Mutating a minibinder against an HPt domain

The surface this binder covers is almost entirely helical. It belongs to an HPt domain-containing protein, and it mixes oily methionine, leucine and phenylalanine side chains with tyrosines, glutamates and lysines. The binder is a 68-residue helical miniprotein that meets this surface with its opening loop and its first two helices.

The target sequence, which may be one domain of the full protein: MINPNKNNEPLDLTYLRDMSGDSAEFIIEMLDLFKAQTPLYIADLGDAIAAKDWPRASGCAHKIKPTFAYVGREDAKEHMQMMERNARELTDVDQLPAAYEEICKFADVLYQQLDQAKANLQK

The starting binder: SILDKIELDIDLLRKMALLLKKLMRRAKGDKKKSAELENIRKEMIAQLERVKGPEAEEAREVIEILRQ

Here is the predicted structure of the unmutated complex.
Amino acid sequence: MINPNKNNEPLDLTYLRDMSGDSAEFIIEMLDLFKAQTPLYIADLGDAIAAKDWPRASGCAHKIKPTFAYVGREDAKEHMQMMERNARELTDVDQLPAAYEEICKFADVLYQQLDQAKANLQK
Amino acid sequence: SILDKIELDIDLLRKMALLLKKLMRRAKGDKKKSAELENIRKEMIAQLERVKGPEAEEAREVIEILRQ
């Protein structure tokens, strides 16, 4: 699942650089999009879990997944994939509130890393 | 393709398409930036053309955005 040791490593933007032809302007706009959208999806995921609306929770997890892959956090992407699958299949749903708390802690770290990556690209 | 490793979210790709059009308008007159953004546009269209199943119609709407 989420590996806290990776929280101390810089984000791996190799995918975004390859996709963008190393366009710093495009990468910066993508980082801004991720930082603007991810908290909204995470809040919606939390609301869905609290309401035990498992189809909605699965949809929220699905929408969050690609962002973590784009920034090289495959561990967080796999964590969201587990949450999506479990909500869709009604498997271990009593564990989803704890899994959600792990994502919230990770997201706080991610937002700081997105800001730092953007600042580094603007130099 | 590196895009094959990421599960596609059509809503996110629509937002990326709109962002790309904004950047292309701002790059007008900059030949190098315009070429870079055009390559991104072409790659996004190629990926969207491979979308099958229930999201295929939505993917074509995003392609239309990119081709405007």

All the structures and changes in binding here come from prediction rather than measurement. Each mutant is built from and compared with the reference, the best design so far, beginning with the starting binder.

Predicted affinity for the Leu19→Met variant goes up. In the binder's first helix, Leu19 rests against target Glu29 and Met30. Methionine keeps both contacts and also reaches target Phe26, probably because its longer, flexible chain can extend to the ring. This mutant becomes the reference.

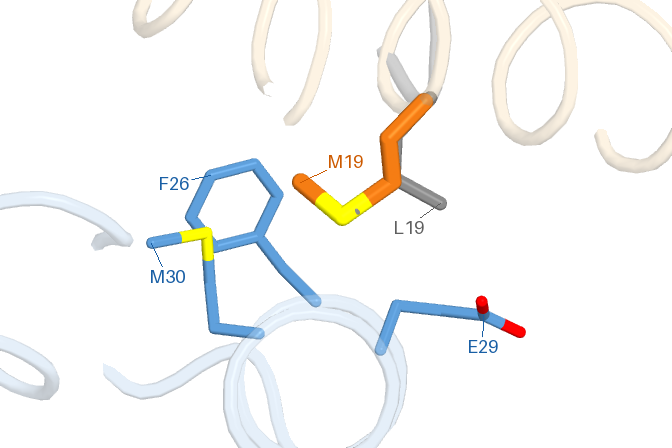
Binder Leu19→Met, with the old side chain in gray, the new one in orange, and target Phe26, Glu29 and Met30 in blue. Dashes in these pictures mark polar contacts in a single prediction; the discussion ignores those that don't recur across predictions.

Engineered into the reference, the Asp9→Asn mutation greatly tightens predicted binding. The binder's loop aspartate lies against target Pro66. Asparagine instead sits against target Lys63 and hydrogen bonds to its backbone and to target Tyr41. Nearby, binder Asp11 gains a bond to Tyr41 too, while binder Lys15 loses one to target Gln37. Asparagine is about the size of aspartate but can donate hydrogen bonds, which plausibly explains the better fit. Asn9 is carried forward.

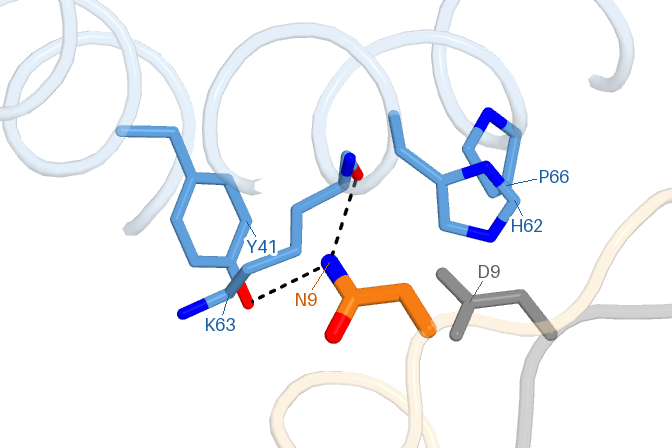
Binder Asp9→Asn with target Tyr41, His62, Lys63 and Pro66.

Modelled binding by the Glu7→Thr/Leu8→Tyr/Ile40→Gln variant trails far behind that of the reference. In the binder's loop, Thr7 still touches target Lys65 but cannot replace the glutamate's salt bridge. Leu8 only grazes the target, while Tyr8 makes a backbone hydrogen bond to target His62. In the second helix, Gln40 gives up target Phe26 and bonds to the backbone of target Asp18. The lost charge pair and the lost hydrophobic contact may both matter, but their effects cannot be separated.

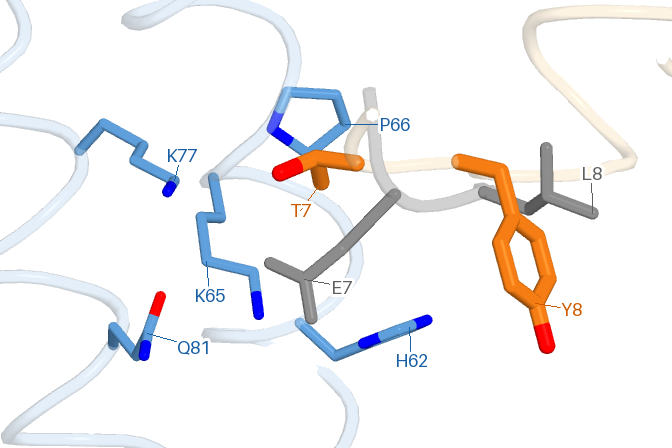
Binder Glu7→Thr/Leu8→Tyr near target His62, Lys65 and Pro66.

The computed binding call for Glu7→Thr/Asn9→Asp/Leu37→Val is a large loss. The salt bridge to target Lys65 disappears again, and binder Asp9 stays beside target Lys63 without the asparagine's hydrogen bonds. In the binder's second helix, Val37 loses the leucine's faint contact with target Phe26. Undoing the favorable Asn9 is a likely contributor, though the other mutations may share the blame.

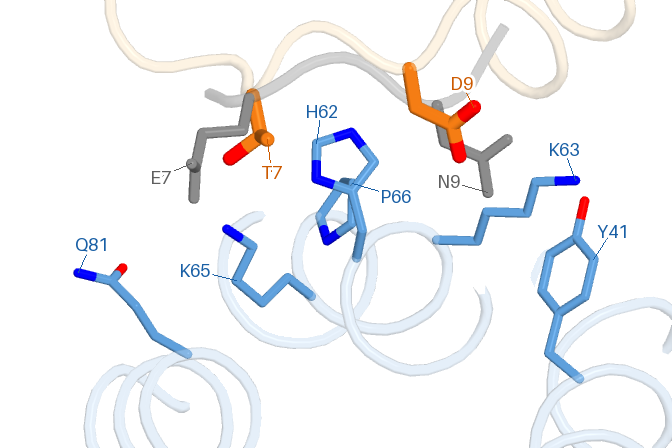
Binder Glu7→Thr/Asn9→Asp near target Tyr41, His62, Lys63 and Lys65.

Predicted affinity for the Met19→Ile variant drops sharply. Isoleucine keeps target Phe26 and Glu29 but trades Met30 for Leu33. Farther away, binder Ile2 leaves target Tyr15 and Asp18, and binder Asn9 loses its bond to target Tyr41. In this sequence, the branched side chain may seat the whole binder a little differently. The reference keeps its methionine.

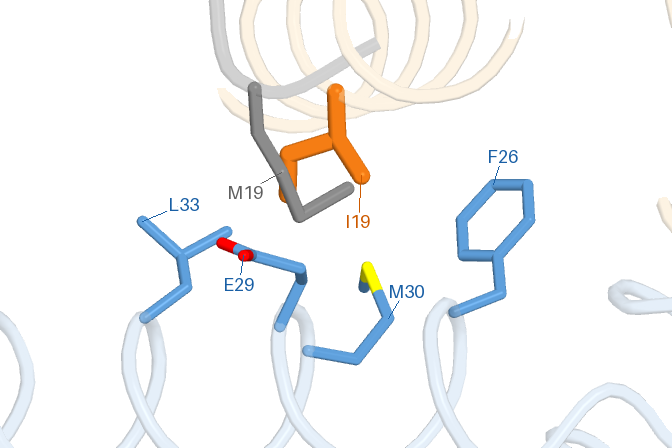
Binder Met19→Ile with target Phe26, Glu29, Met30 and Leu33.

Introduced into the reference, Lys22→Arg leaves predicted binding about where it was. From the binder's first helix, either side chain forms a salt bridge with target Glu29, so the shared positive charge seems to matter more than the shape. Lys22 stays.

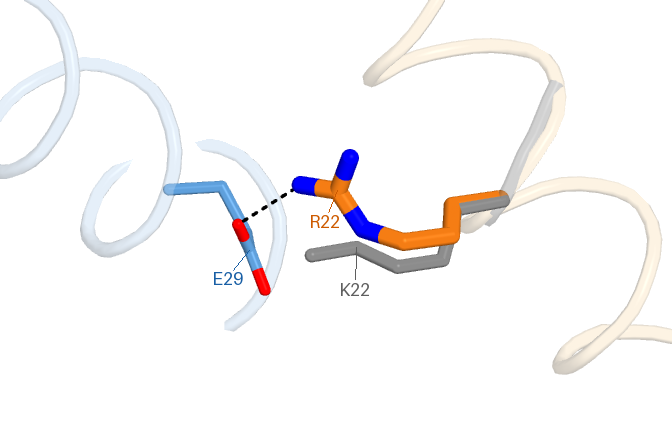
Binder Lys22→Arg with target Glu29.

Computed binding by the Leu13→Glu variant resembles that of the reference. This first-helix leucine has no lasting contact with the target, and glutamate only brushes target Tyr70. Such slight involvement may explain why adding a charge makes so little difference here. The reference is unchanged.

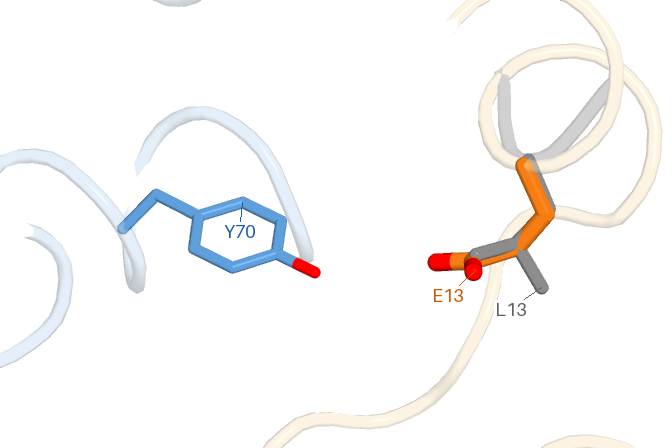
Binder Leu13→Glu with target Tyr70.

For Asn9→Leu, the predicted result is a large loss of binding. Leucine's side chain cannot make the hydrogen bonds that asparagine offers target Tyr41 and the Lys63 backbone. The mutant cannot be placed reliably on the target, so its contacts are unknown and that explanation is tentative.

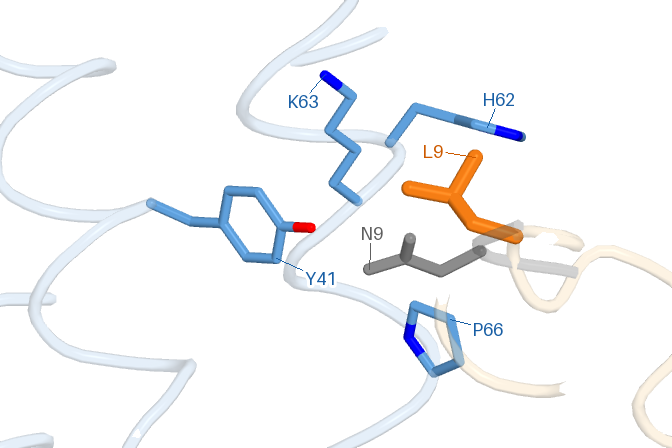
Binder Asn9→Leu with target Tyr41, His62, Lys63 and Pro66.

Expected affinity for the Leu3→Asp variant goes down. Near the start of the binder's loop, Leu3 leans on the target's Met19, whereas aspartate finds no stable partner. Binder Ile2 also loses touch with target Asp18. A short, charged side chain is probably a poor cover for a nonpolar methionine.

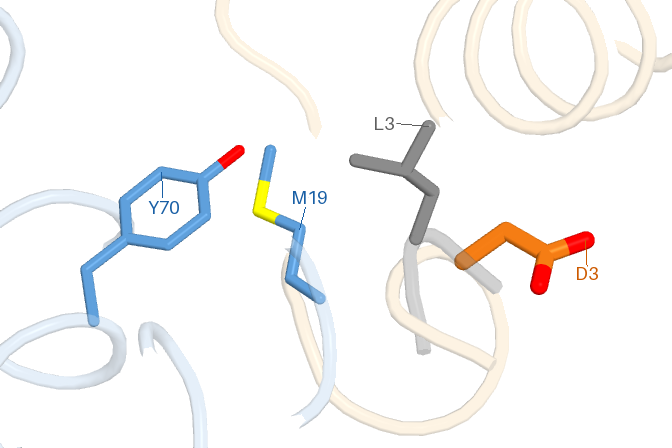
Binder Leu3→Asp with target Met19 and Tyr70.

Built into the reference, Lys22→His greatly loosens modelled binding. The salt bridge to target Glu29 vanishes, and histidine makes no regular contact in its place. Binder Asn9 also loses its bond to target Tyr41. Since arginine is tolerated here, the likely problem is that histidine is shorter and mostly uncharged.

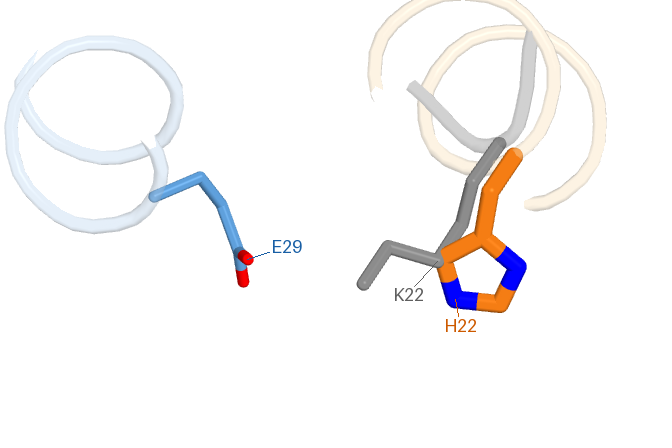
Binder Lys22→His with target Glu29.

Predicted binding by the Asp11→Glu variant falls short of the reference. Early in the binder's first helix, Asp11 hydrogen bonds to target Tyr41. Glutamate keeps that bond, presses against the tyrosine and adds a salt bridge to target Lys63. These contacts look favorable and do not explain the loss.

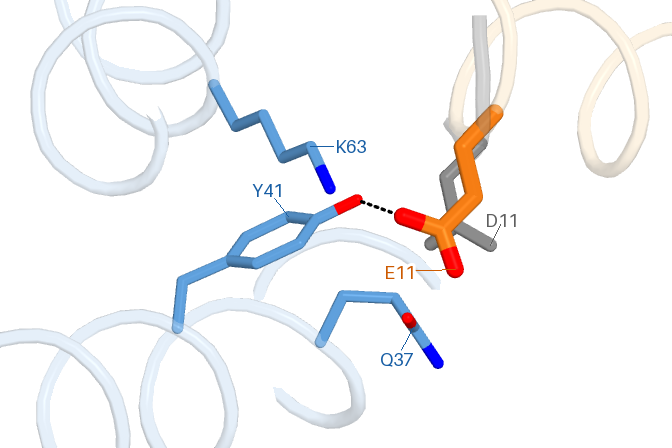
Binder Asp11→Glu with target Gln37, Tyr41 and Lys63.

The computed binding call for Leu13→Glu/Met19→Ile/Glu43→Val is a large gain. Binder Glu13 hydrogen bonds to target Tyr70, where leucine had no lasting contact. Binder Ile19 keeps target Glu29 and Met30 and exchanges Phe26 for Leu33. In the second helix, Val43 replaces an unengaged glutamate and settles against target Met19. The binder's loop adjusts too: Leu3 gains target Tyr15 and Asp18, and Leu8 gains target Tyr70, although Asn9 loses its bond to target Tyr41.

In the same reference, Glu13 alone is neutral and Ile19 alone is strongly unfavorable. That makes it tempting to credit the hydrophobic contact of Val43, but this mutation has not been tested alone, and the three may depend on one another. All three enter the new reference.

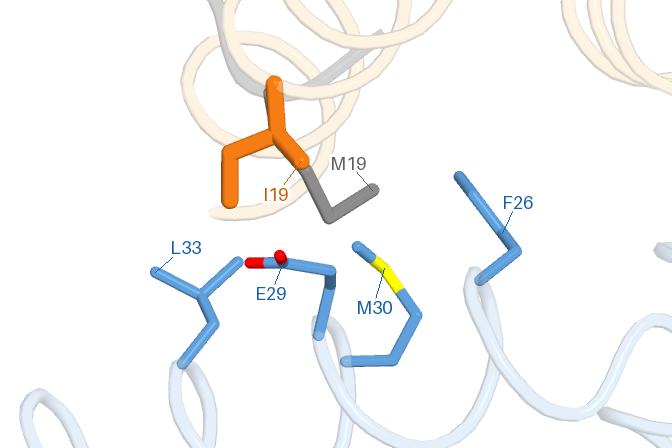
Binder Met19→Ile, one mutation of the triple mutant, with target Phe26, Glu29, Met30 and Leu33.

Predicted affinity for the Leu23→His variant falls steeply. Leu23, in the binder's first helix, covers target Phe26 and Glu29. Histidine touches target Glu25 and hydrogen bonds to Glu29, but leaves the phenylalanine. In the binder's loop, Leu8 leaves target Tyr70, and Asn9 trades its bonds to target Thr67 and Tyr70 for one to Tyr41. The new polar contacts apparently cannot make up for these losses.

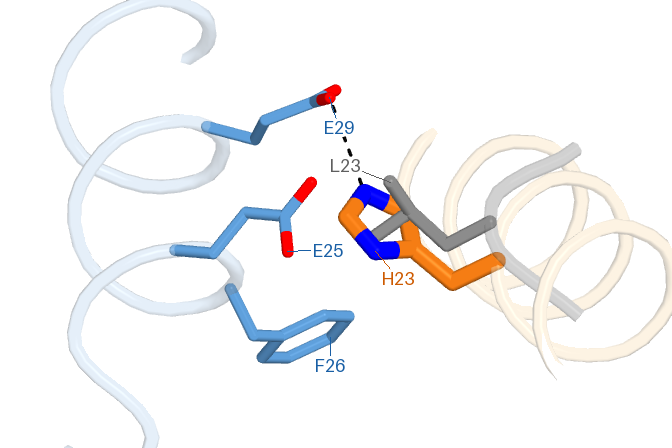
Binder Leu23→His with target Glu25, Phe26 and Glu29.

Placed in the reference, the Leu12→Met mutation roughly preserves predicted binding. From the binder's first helix, Leu12 nestles among target Leu33, Phe34, Gln37, Tyr41, Thr67 and Tyr70. Methionine keeps all but Thr67, suggesting that this pocket accepts either of these similarly sized hydrophobic side chains. The reference retains leucine.

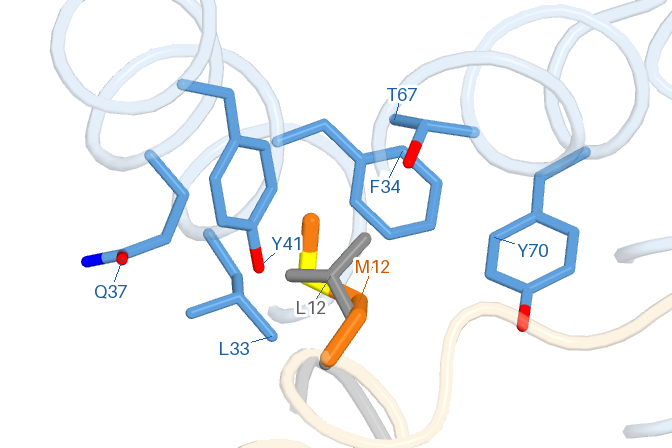
Binder Leu12→Met with target Leu33, Phe34, Gln37, Tyr41, Thr67 and Tyr70.

Modelled binding by the Leu8→Arg variant is far weaker than that of the reference. Binder Leu8 now lies against target Tyr70, and arginine gives this up for a backbone hydrogen bond to target His62. Next door, binder Asn9 again swaps its bonds to target Thr67 and Tyr70 for one to Tyr41. A long, charged side chain may disturb how the loop sits around Tyr70.

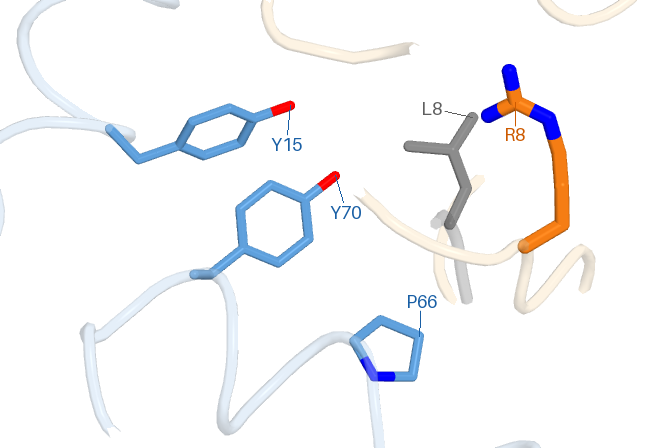
Binder Leu8→Arg with target Tyr15, Pro66 and Tyr70.

The prediction for Glu13→Ile is a large loss of binding. Isoleucine only skims target Tyr70 and cannot replace the glutamate's hydrogen bond. Binder Leu8 and Asn9 also lose their hold on that tyrosine, even as binder Lys22 regains its salt bridge to target Glu29. Leucine and glutamate rank alike at position 13 in the earlier reference, so glutamate seems to matter only when the surrounding interface lets it form this bond.

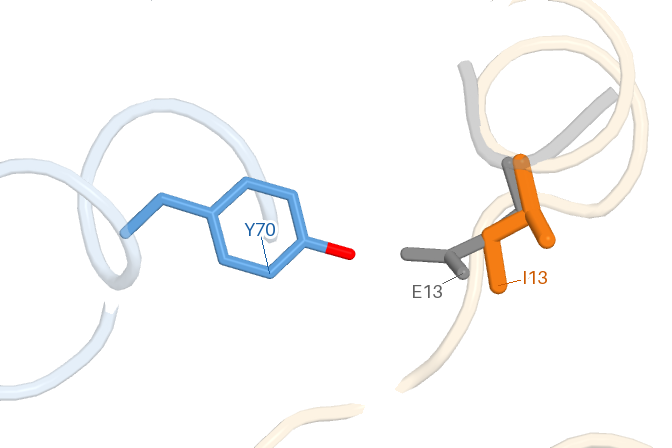
Binder Glu13→Ile with target Tyr70.

The best design overall is the Leu13→Glu/Met19→Ile/Glu43→Val mutant. Relative to the start it carries Asp9→Asn/Leu13→Glu/Leu19→Ile/Glu43→Val. Its predicted binding is far better than that of the starting binder, and its interface is modelled with confidence.

Its sequence: SILDKIELNIDLERKMALILKKLMRRAKGDKKKSAELENIRKVMIAQLERVKGPEAEEAREVIEILRQ

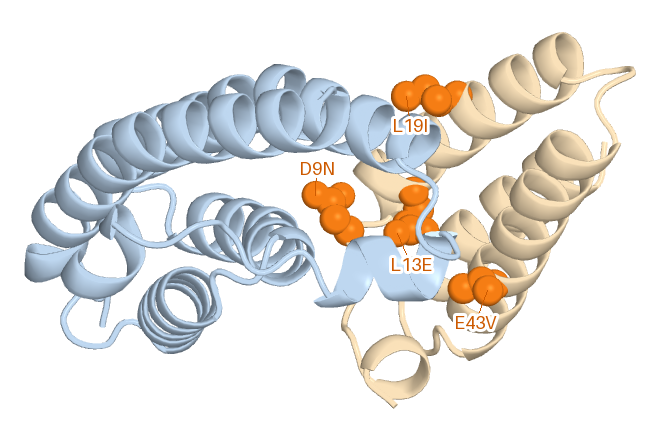
The whole final complex, with the target in pale blue, the binder in pale orange and the side chains that differ from the start as orange spheres.

Against this target, the predictions favor a run of medium-sized hydrophobic side chains. Leucine or methionine at binder position 12 fills the pocket around target Leu33 and Phe34. Binder Leu23 covers target Phe26 alongside Leu20 and Ile40, binder Leu3 and Val43 cover target Met19, and binder Leu8 rests on target Tyr70. Binder position 19 depends on context: methionine does best among the single mutations, while isoleucine succeeds in company with Glu13 and Val43.

They also favor precisely placed polar groups. Asparagine at binder position 9 bonds to the target's Lys63 backbone, Thr67 and Tyr70 in the best design, and far outranks aspartate and leucine. Binder Glu13 is valuable when it can bond to target Tyr70, and aspartate is preferred to glutamate at position 11, facing target Tyr41. Lysine or arginine suits binder position 22 near target Glu29, although the best design lacks that salt bridge. Binder Glu7 opposite target Lys65 looks worth keeping, on the weaker evidence of combined mutants.

The predictions disfavor charged or polar replacements for the binder's leucines at positions 3, 8 and 23, histidine at 22, and nonpolar side chains that remove established hydrogen bonds at 9 or 13. They also caution against judging a mutation by one new salt bridge or hydrogen bond, since several mutants gain one and still rank lower.